The target is ribosomal protein L33 from Selaginella moellendorffii, with this sequence: MAKGGKSKTGRVLIRLISTADTGFFFVSTKNPRNSPQKLELVKFDPRAGKRVPFREATINKPKSNKK

The starting binder is a nanobody, numbered sequentially along its chain: QVQLVETGGGLVQAGGSLRLSCAASGNISSIAIMGWFRQAPGKQRELVAAIGDNGVTEYADSVKGRFTISRDNTKGSVYLQMNSLKPEDTAVYYCAALVILGRYEDRQYWGRGTQVTVSS

Here is the predicted structure of the unmutated complex.
Amino acid sequence: MAKGGKSKTGRVLIRLISTADTGFFFVSTKNPRNSPQKLELVKFDPRAGKRVPFREATINKPKSNKK
Amino acid sequence: QVQLVETGGGLVQAGGSLRLSCAASGNISSIAIMGWFRQAPGKQRELVAAIGDNGVTEYADSVKGRFTISRDNTKGSVYLQMNSLKPEDTAVYYCAALVILGRYEDRQYWGRGTQVTVSS
């Protein structure tokens, strides 16, 4: 779709990234219109063997590149 | 750049099964998450299921126990096995891929969608 208005229609994928720097992440979603702040929550990182904070990665929008 | 092509949609009776496939092309080595969203007429696009390259999954509550997502990282493909289909599952199903650009920076790509229609 070439229209720019579709960004208002719903949820997108996000990574929740382990702050233990193990490379582990959880899969999640958000509606960026309703939740502009980045998520931060404590979850078990199986690579670290303990509960650590996880942080949302930023979704970069394509600006000048078309494909 | 990543392109996504969905296949496997169609018409199926309630209680039936359908398997969706999505093939990614382009720079597939950086795809962290692949998944499926759906959009019924008049509704917002919503998550159905997603799977990371690490095997971590996420499902919408409405499909847990009926749908199974799987992924072939080497092919850049994701699959959705849909069992016990209900008329409320009728929607356009979109493949999505989340590509890593940096440590905390990602970009999301969408397929064109495939129609799934579940008749009563």

All structures and binding effects here are model predictions, and experiments might show something different.

The first candidate pairs Gly52Phe in CDR2 with Arg107Trp in CDR3. In the starting design, our incumbent, Gly52 grazes the target's Phe25 and Val27, and Arg107 rests against its Pro62. Predicted binding is sharply reduced. No reliable pose emerges, so we cannot see where the rings go. A phenyl ring may need more room than glycine leaves, though the tryptophan could also be responsible.

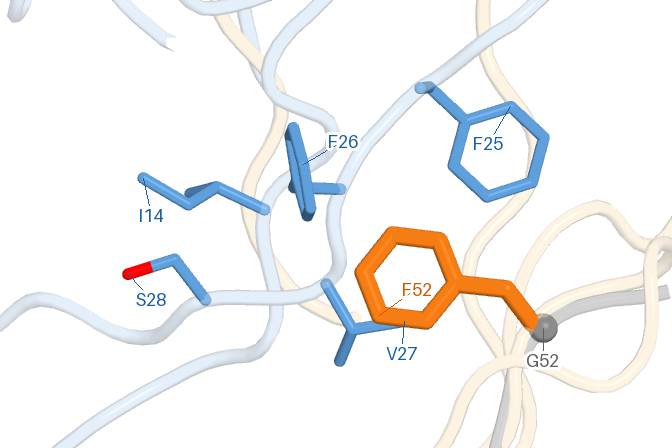
Gly52Phe is overlaid near target Phe25, Phe26 and Val27, with the old side chain gray, the new one orange and target residues blue. The close-ups each come from a single predicted structure, whose polar contacts are dashed; a bond that most other predictions lack is treated as absent in the text.

Next come Glu58Phe in CDR2 and Glu105Leu in CDR3. Glu58 lies against target Val27, while Glu105 packs and hydrogen-bonds with target Asn60. This candidate scores below the incumbent, and its placement is uncertain. Both mutations remove a negative charge, which may be costly against a target so rich in lysine and arginine.

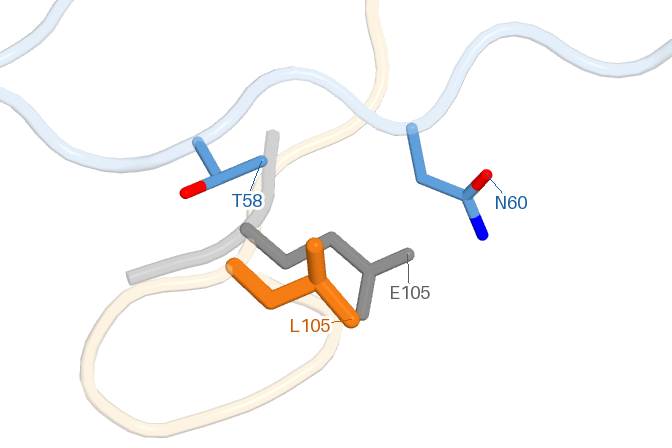
Glu105Leu is shown with target Thr58 and Asn60.

Staying in CDR2, we have Asp53Val and Asn54Met. Both original residues touch the target's Phe25, and Asn54 also hydrogen-bonds to its backbone. The pair is predicted to be neutral, so the incumbent stays. Val53 keeps the Phe25 contact, while Met54 gives up the hydrogen bond and leans on target Phe24. Perhaps nonpolar packing on these rings offsets the lost bond.

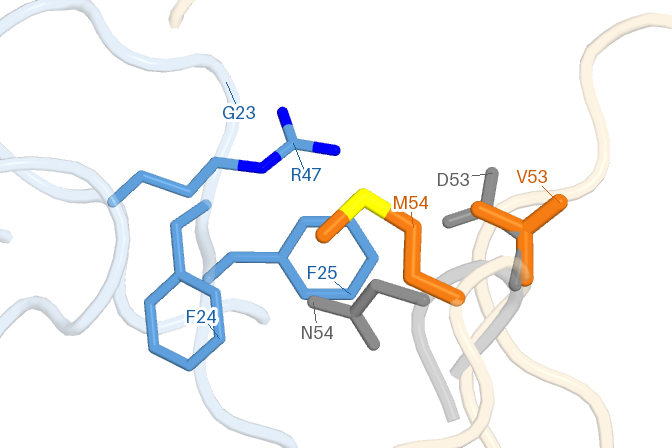
Asn54Met and Asp53Val appear beside target Phe24 and Phe25.

Now consider Ala50Val in CDR2 with Ile100Leu in CDR3. Ala50 only brushes target Leu13 and Val27, and Ile100 lies along target Arg15. The modelled interface deteriorates badly, leaving no dependable pose. These look like conservative mutations, but valine's two extra methyl groups could crowd a site that fits alanine. We cannot separate that from the leucine's effect.

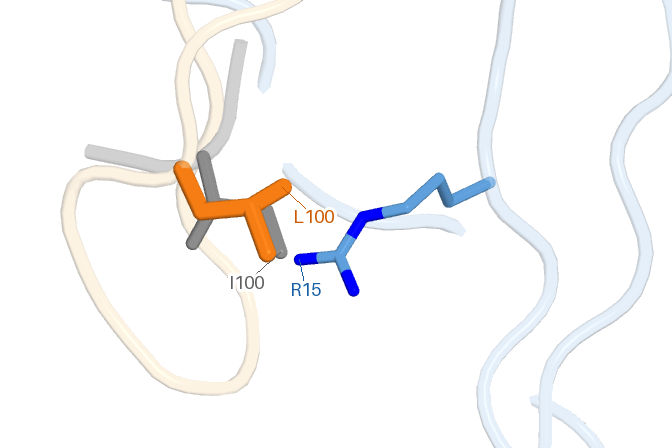
Ile100Leu is drawn next to target Arg15.

Ala97Gly and Leu98Phe alter neighbours at the base of CDR3. Ala97 makes slight contact with target Leu13, while Leu98 covers the target strand from Leu13 through Ile14 to Arg15. The candidate scores far below the incumbent and has no convincing placement. Glycine may loosen the loop's base, but there are no contacts to tell us which mutation matters.

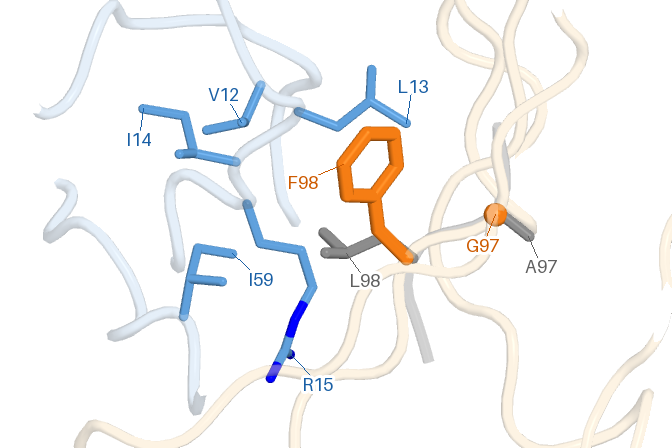
Leu98Phe and Ala97Gly are overlaid near target Leu13, Ile14 and Arg15.

The following candidate introduces two methionines, Ala32Met in CDR1 and Arg107Met in CDR3. Ala32 sits against the target's Arg15 and Phe25, and Arg107 against its Pro62. The combination is predicted to be strongly deleterious, and the complex cannot be placed with confidence. Since even alanine reaches two target residues, a longer side chain at 32 may have nowhere to go.

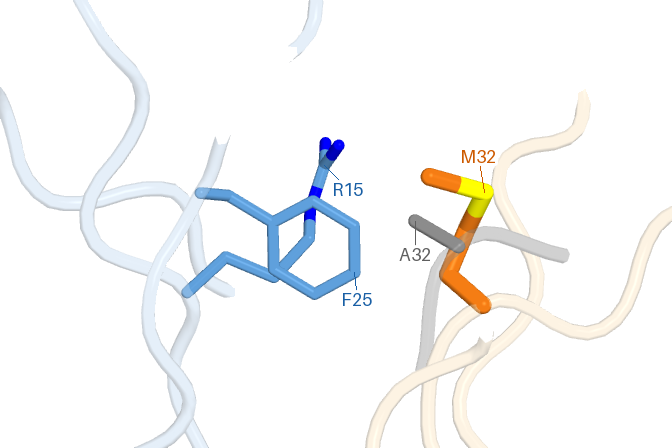
Ala32Met is shown with target Arg15 and Phe25.

Ala32Phe revisits that site beside target Arg15 and Phe25, together with Val56Leu in CDR2, where valine touches target Phe24 and Phe26. Predicted binding is greatly reduced, again without a trustworthy pose. Two different enlargements of Ala32 have now accompanied large losses. That suggests a tight space, although each came with a second mutation.

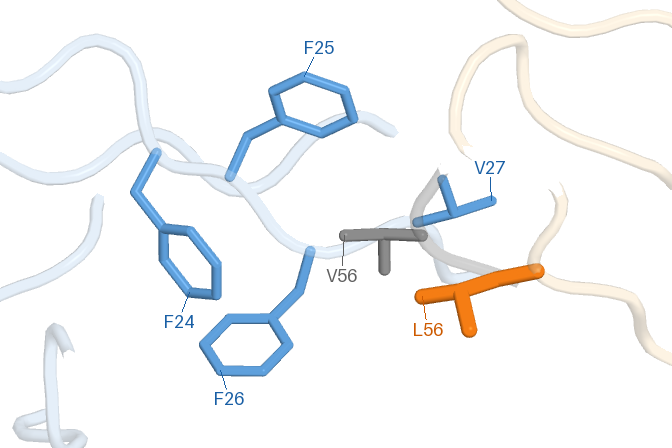
Val56Leu appears near target Phe24, Phe26 and Val27.

Back in CDR3, Ala97Gln and Leu98Asp replace the alanine that skims target Leu13 and the leucine spanning target Leu13 to Arg15. This candidate falls far below the incumbent, with no settled binding mode. Burying aspartate against leucine and isoleucine would strip water from a charged group, a plausible penalty even with Arg15 nearby. Glutamine may also be too large for position 97.

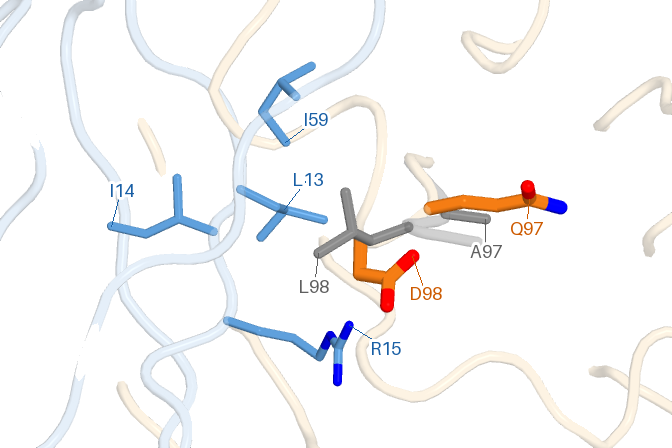
Leu98Asp and Ala97Gln are overlaid beside target Leu13, Ile14 and Arg15.

Gly52Phe returns, this time with Val56Ser. Recall that the glycine lies lightly against target Phe25 and Val27, and the valine against target Phe24 and Phe26. The modelled interface deteriorates, and the nanobody adopts a different pose. Phe52 now meets the target's Ser7 and Leu13, while Ser56 hovers near its Lys6, Ser7 and Lys8. Added bulk at 52, less packing at 56, or both may dislodge CDR2 from the aromatic patch.

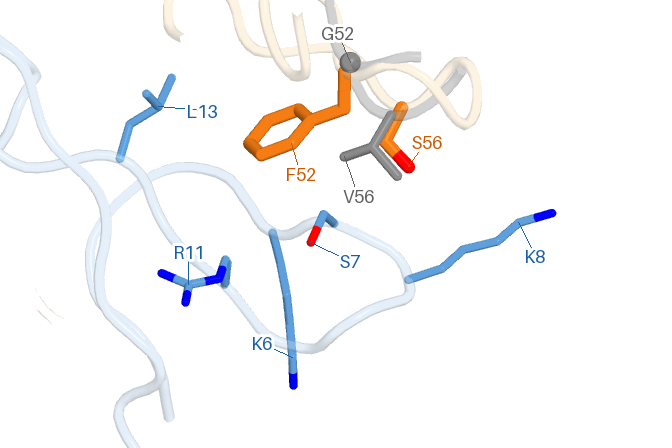
Val56Ser and Gly52Phe are shown in an overlay with target Lys6, Ser7, Lys8 and Leu13.

Then we have Leu98Tyr with Tyr104Gly, both in CDR3. Leu98 covers target Leu13 to Arg15. Tyr104 packs against target Ile17 and Arg55, and its backbone hydrogen-bonds with that of target Thr58. Predicted binding is heavily reduced, and no credible pose is found. Glycine removes the entire ring and makes the backbone more flexible, so it could undermine both kinds of contact.

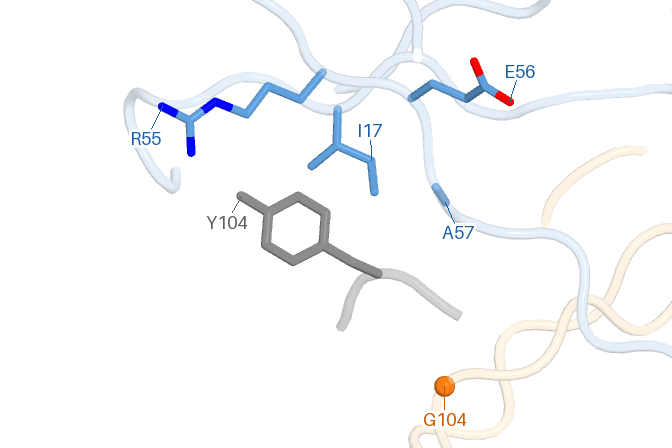
Tyr104Gly is overlaid near target Ile17 and Arg55.

Asp53Met in CDR2 is paired with Gln108Val in CDR3. Asp53 touches target Phe25, while Gln108 lies against target Val12 and Leu13 and hydrogen-bonds to the Leu13 backbone. The candidate is predicted to be highly deleterious, and its pose is unresolved. Valine is short, branched and nonpolar where glutamine is long and polar, but whether that causes the loss remains unclear.

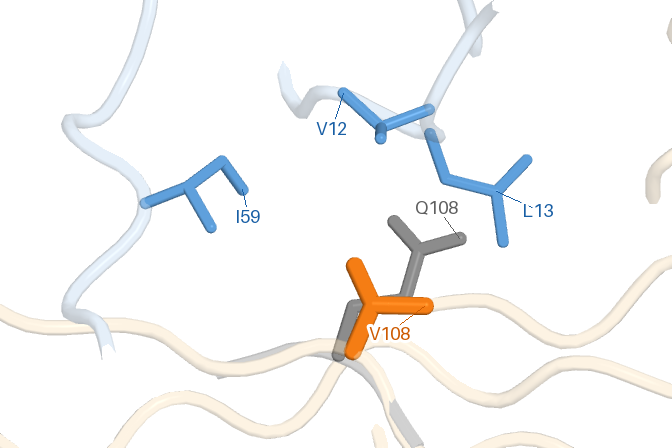
Gln108Val is overlaid beside target Val12, Leu13 and Ile59.

Ile33Pro in CDR1 comes with Asp53Asn, at the CDR2 residue touching target Phe25. Ile33 reaches across the target's Leu13, Arg15, Phe25 and Val27. The modelled interface deteriorates severely, with no reliable placement. Proline is the likelier cause, since it shortens a well-connected side chain and constrains the backbone, whereas asparagine preserves aspartate's shape.

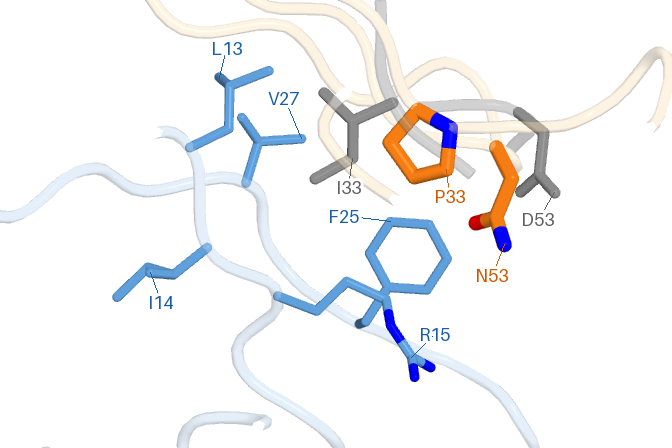
Ile33Pro and Asp53Asn are overlaid near target Leu13, Arg15, Phe25 and Val27.

Val56Gln and Ile100Arg change the valine on target Phe24 and Phe26 and the isoleucine on target Arg15. Predicted binding is improved, and this candidate becomes the incumbent. Gln56 retains both phenylalanines and adds target Val27, plausibly through its longer reach. Arg100 still packs against Arg15 despite their like charges; arginines can stack, which may soften the repulsion. Meanwhile, the binder's Glu58 loses Val27 and its Leu98 loses Arg15. Neither mutation can be credited alone.

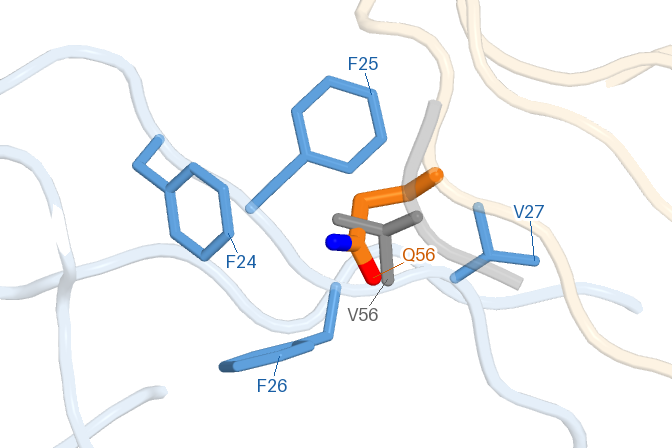
Val56Gln is shown with target Phe24, Phe26 and Val27.

On this new background, Ala96Asn and Ala97Pro replace two alanines at the start of CDR3, each just touching target Leu13. The candidate scores far below the incumbent. The pose shifts, with Asn96 grazing target Phe26 and Pro97 making no lasting contact. In the framework, Phe37 loses target Arg11 and Val12, and Leu47 loses target Thr29. The alanines probably matter by supporting the loop's shape.

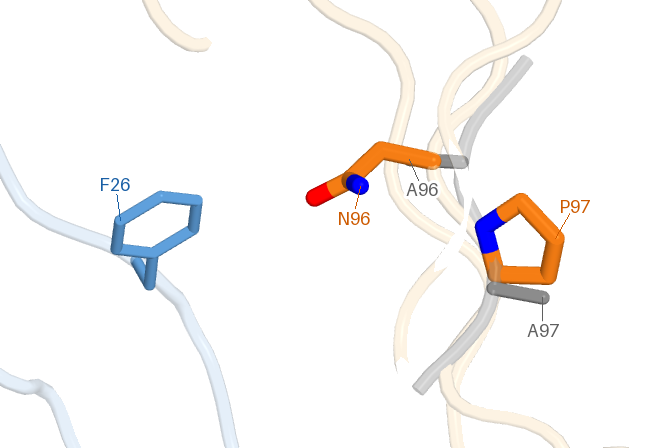
Ala96Asn and Ala97Pro appear in an overlay with target Phe26.

Now Leu98Tyr is combined with Gln108Lys. Leu98 currently touches target Leu13 and Ile14, and Gln108 holds its contacts with target Val12 and Leu13, including the hydrogen bond. The pair is predicted to be beneficial, and we carry both mutations forward. Tyr98 bridges target Leu13 and Ile59, while Lys108 merely brushes Ile59. The binder's Leu47 and Ala50 pick up Leu13 and its Glu58 gains target Thr29, although its Ile33 loses Leu13 and its Phe37 loses Arg11 and Val12. This repacking may explain the gain. It also points toward Tyr104Gly as the trouble in the earlier Tyr98 candidate, though the backgrounds differ.

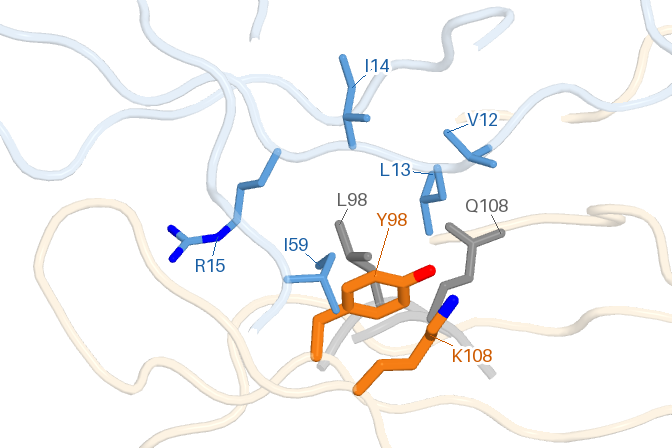
Leu98Tyr and Gln108Lys are drawn with target Val12, Leu13, Ile14 and Ile59.

Glu105Asp and Arg107Glu both lie near target Asn60, which Glu105 packs against and hydrogen-bonds with, and which Arg107 now only skims. Predicted binding is essentially unchanged, so neither is kept. The shorter Asp105 loses the hydrogen bond, and Glu107 reaches target Pro62. The binder's Asp106 and Lys108 gain hydrogen bonds involving the backbone at Asn60, and Lys108 packs on target Ile59, which may compensate.

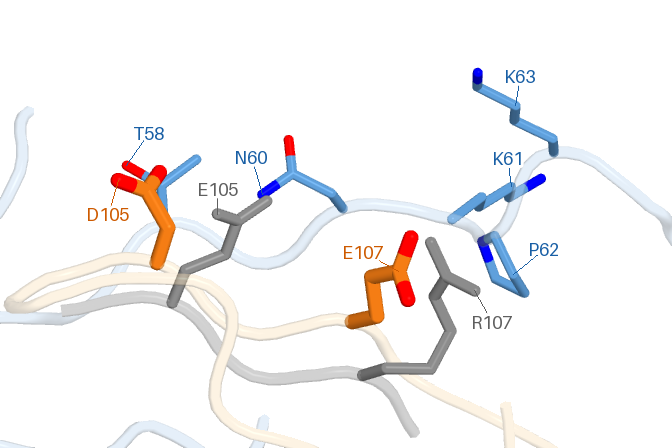
Arg107Glu and Glu105Asp are shown along the target from Thr58 to Lys63.

Gln56Val and Tyr98Leu restore two starting residues. In the incumbent, Gln56 touches target Phe26 and Val27, and Tyr98 touches target Leu13 and Ile59. Predicted binding is reduced, so glutamine and tyrosine stay. Contacts alone explain this poorly, because Val56 and Leu98 keep those partners and add Phe24 and Ile14, respectively. Elsewhere, binder Ile33 regains Leu13, Leu47 lets go of it, and Glu58 moves from target Thr29 back to Val27. At least one of the two replaced residues apparently helps.

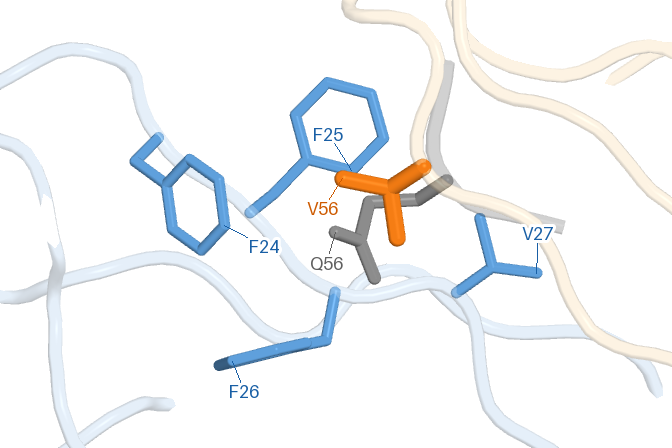
Gln56Val appears beside target Phe24, Phe26 and Val27.

Gly102Ser accompanies another try of Arg107Glu in CDR3. Gly102 has no persistent target contact at this stage, and Arg107 lightly touches target Asn60. The candidate scores about level with the incumbent, which remains in place. Ser102 also stays clear of the target, and Glu107 again meets Pro62. Binder Ile33 regains target Leu13, and Asp106 and Lys108 pack on target Ile59, without evident benefit. Both mutated positions seem peripheral.

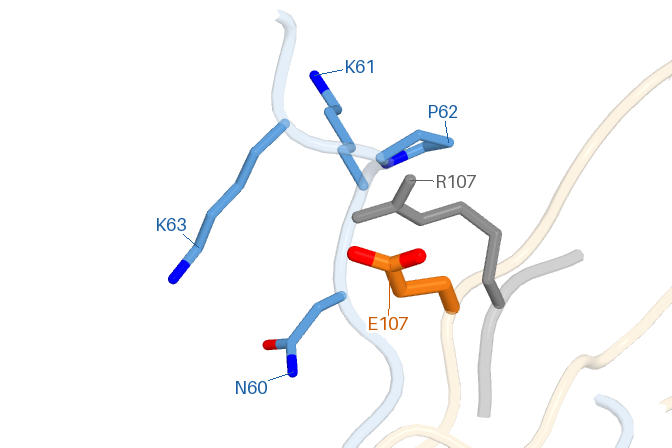
Arg107Glu is drawn with target Asn60, Lys61, Pro62 and Lys63.

The best design therefore carries Val56Gln, Leu98Tyr, Ile100Arg and Gln108Lys. It scores far above the start, with moderate confidence in its predicted interface. Its sequence is: QVQLVETGGGLVQAGGSLRLSCAASGNISSIAIMGWFRQAPGKQRELVAAIGDNGQTEYADSVKGRFTISRDNTKGSVYLQMNSLKPEDTAVYYCAAYVRLGRYEDRKYWGRGTQVTVSS

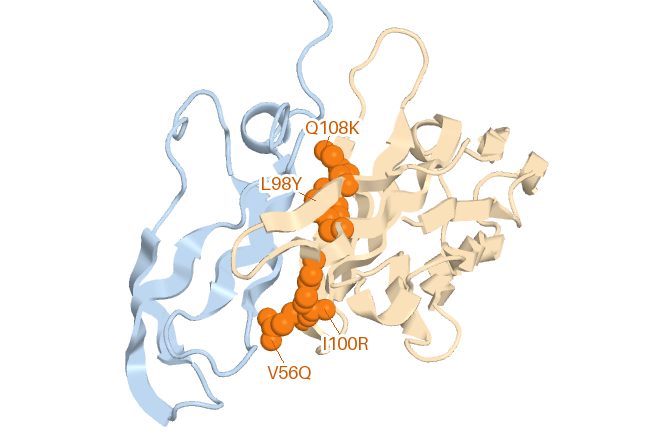
The final complex shows the target in pale blue, the binder in pale orange and the mutated side chains as orange spheres.

So what does this target want? The predictions favor nonpolar and aromatic cover for its Leu13, supplied by binder Phe37, Leu47, Ala50 and Tyr98, with the tyrosine extending to Ile59. The target's Phe25 to Val27 stretch is met by hydrophobic Ile33, a hydrogen bond from Asn54 and the long, neutral Gln56.

In CDR3, they favor keeping the Tyr104 ring against target Ile17, Thr19 and Arg55, along with backbone hydrogen bonds from Tyr104 and Asp106 to target Thr58 and Asn60. Charge appears to be a local matter. Binder Asp106 pairs with target Arg15, Arg103 with target Asp21, and Asp61 with target Lys8, yet Arg100 is tolerated beside Arg15. Acidic residues at binder positions 58 and 105 look worth retaining.

The predictions disfavor candidates with extra bulk at binder positions 32, 50 or 52, proline at 33, replacement of Ala97, aspartate at 98, or glycine at 104. Because the mutations always come in pairs, each of these warnings remains an inference.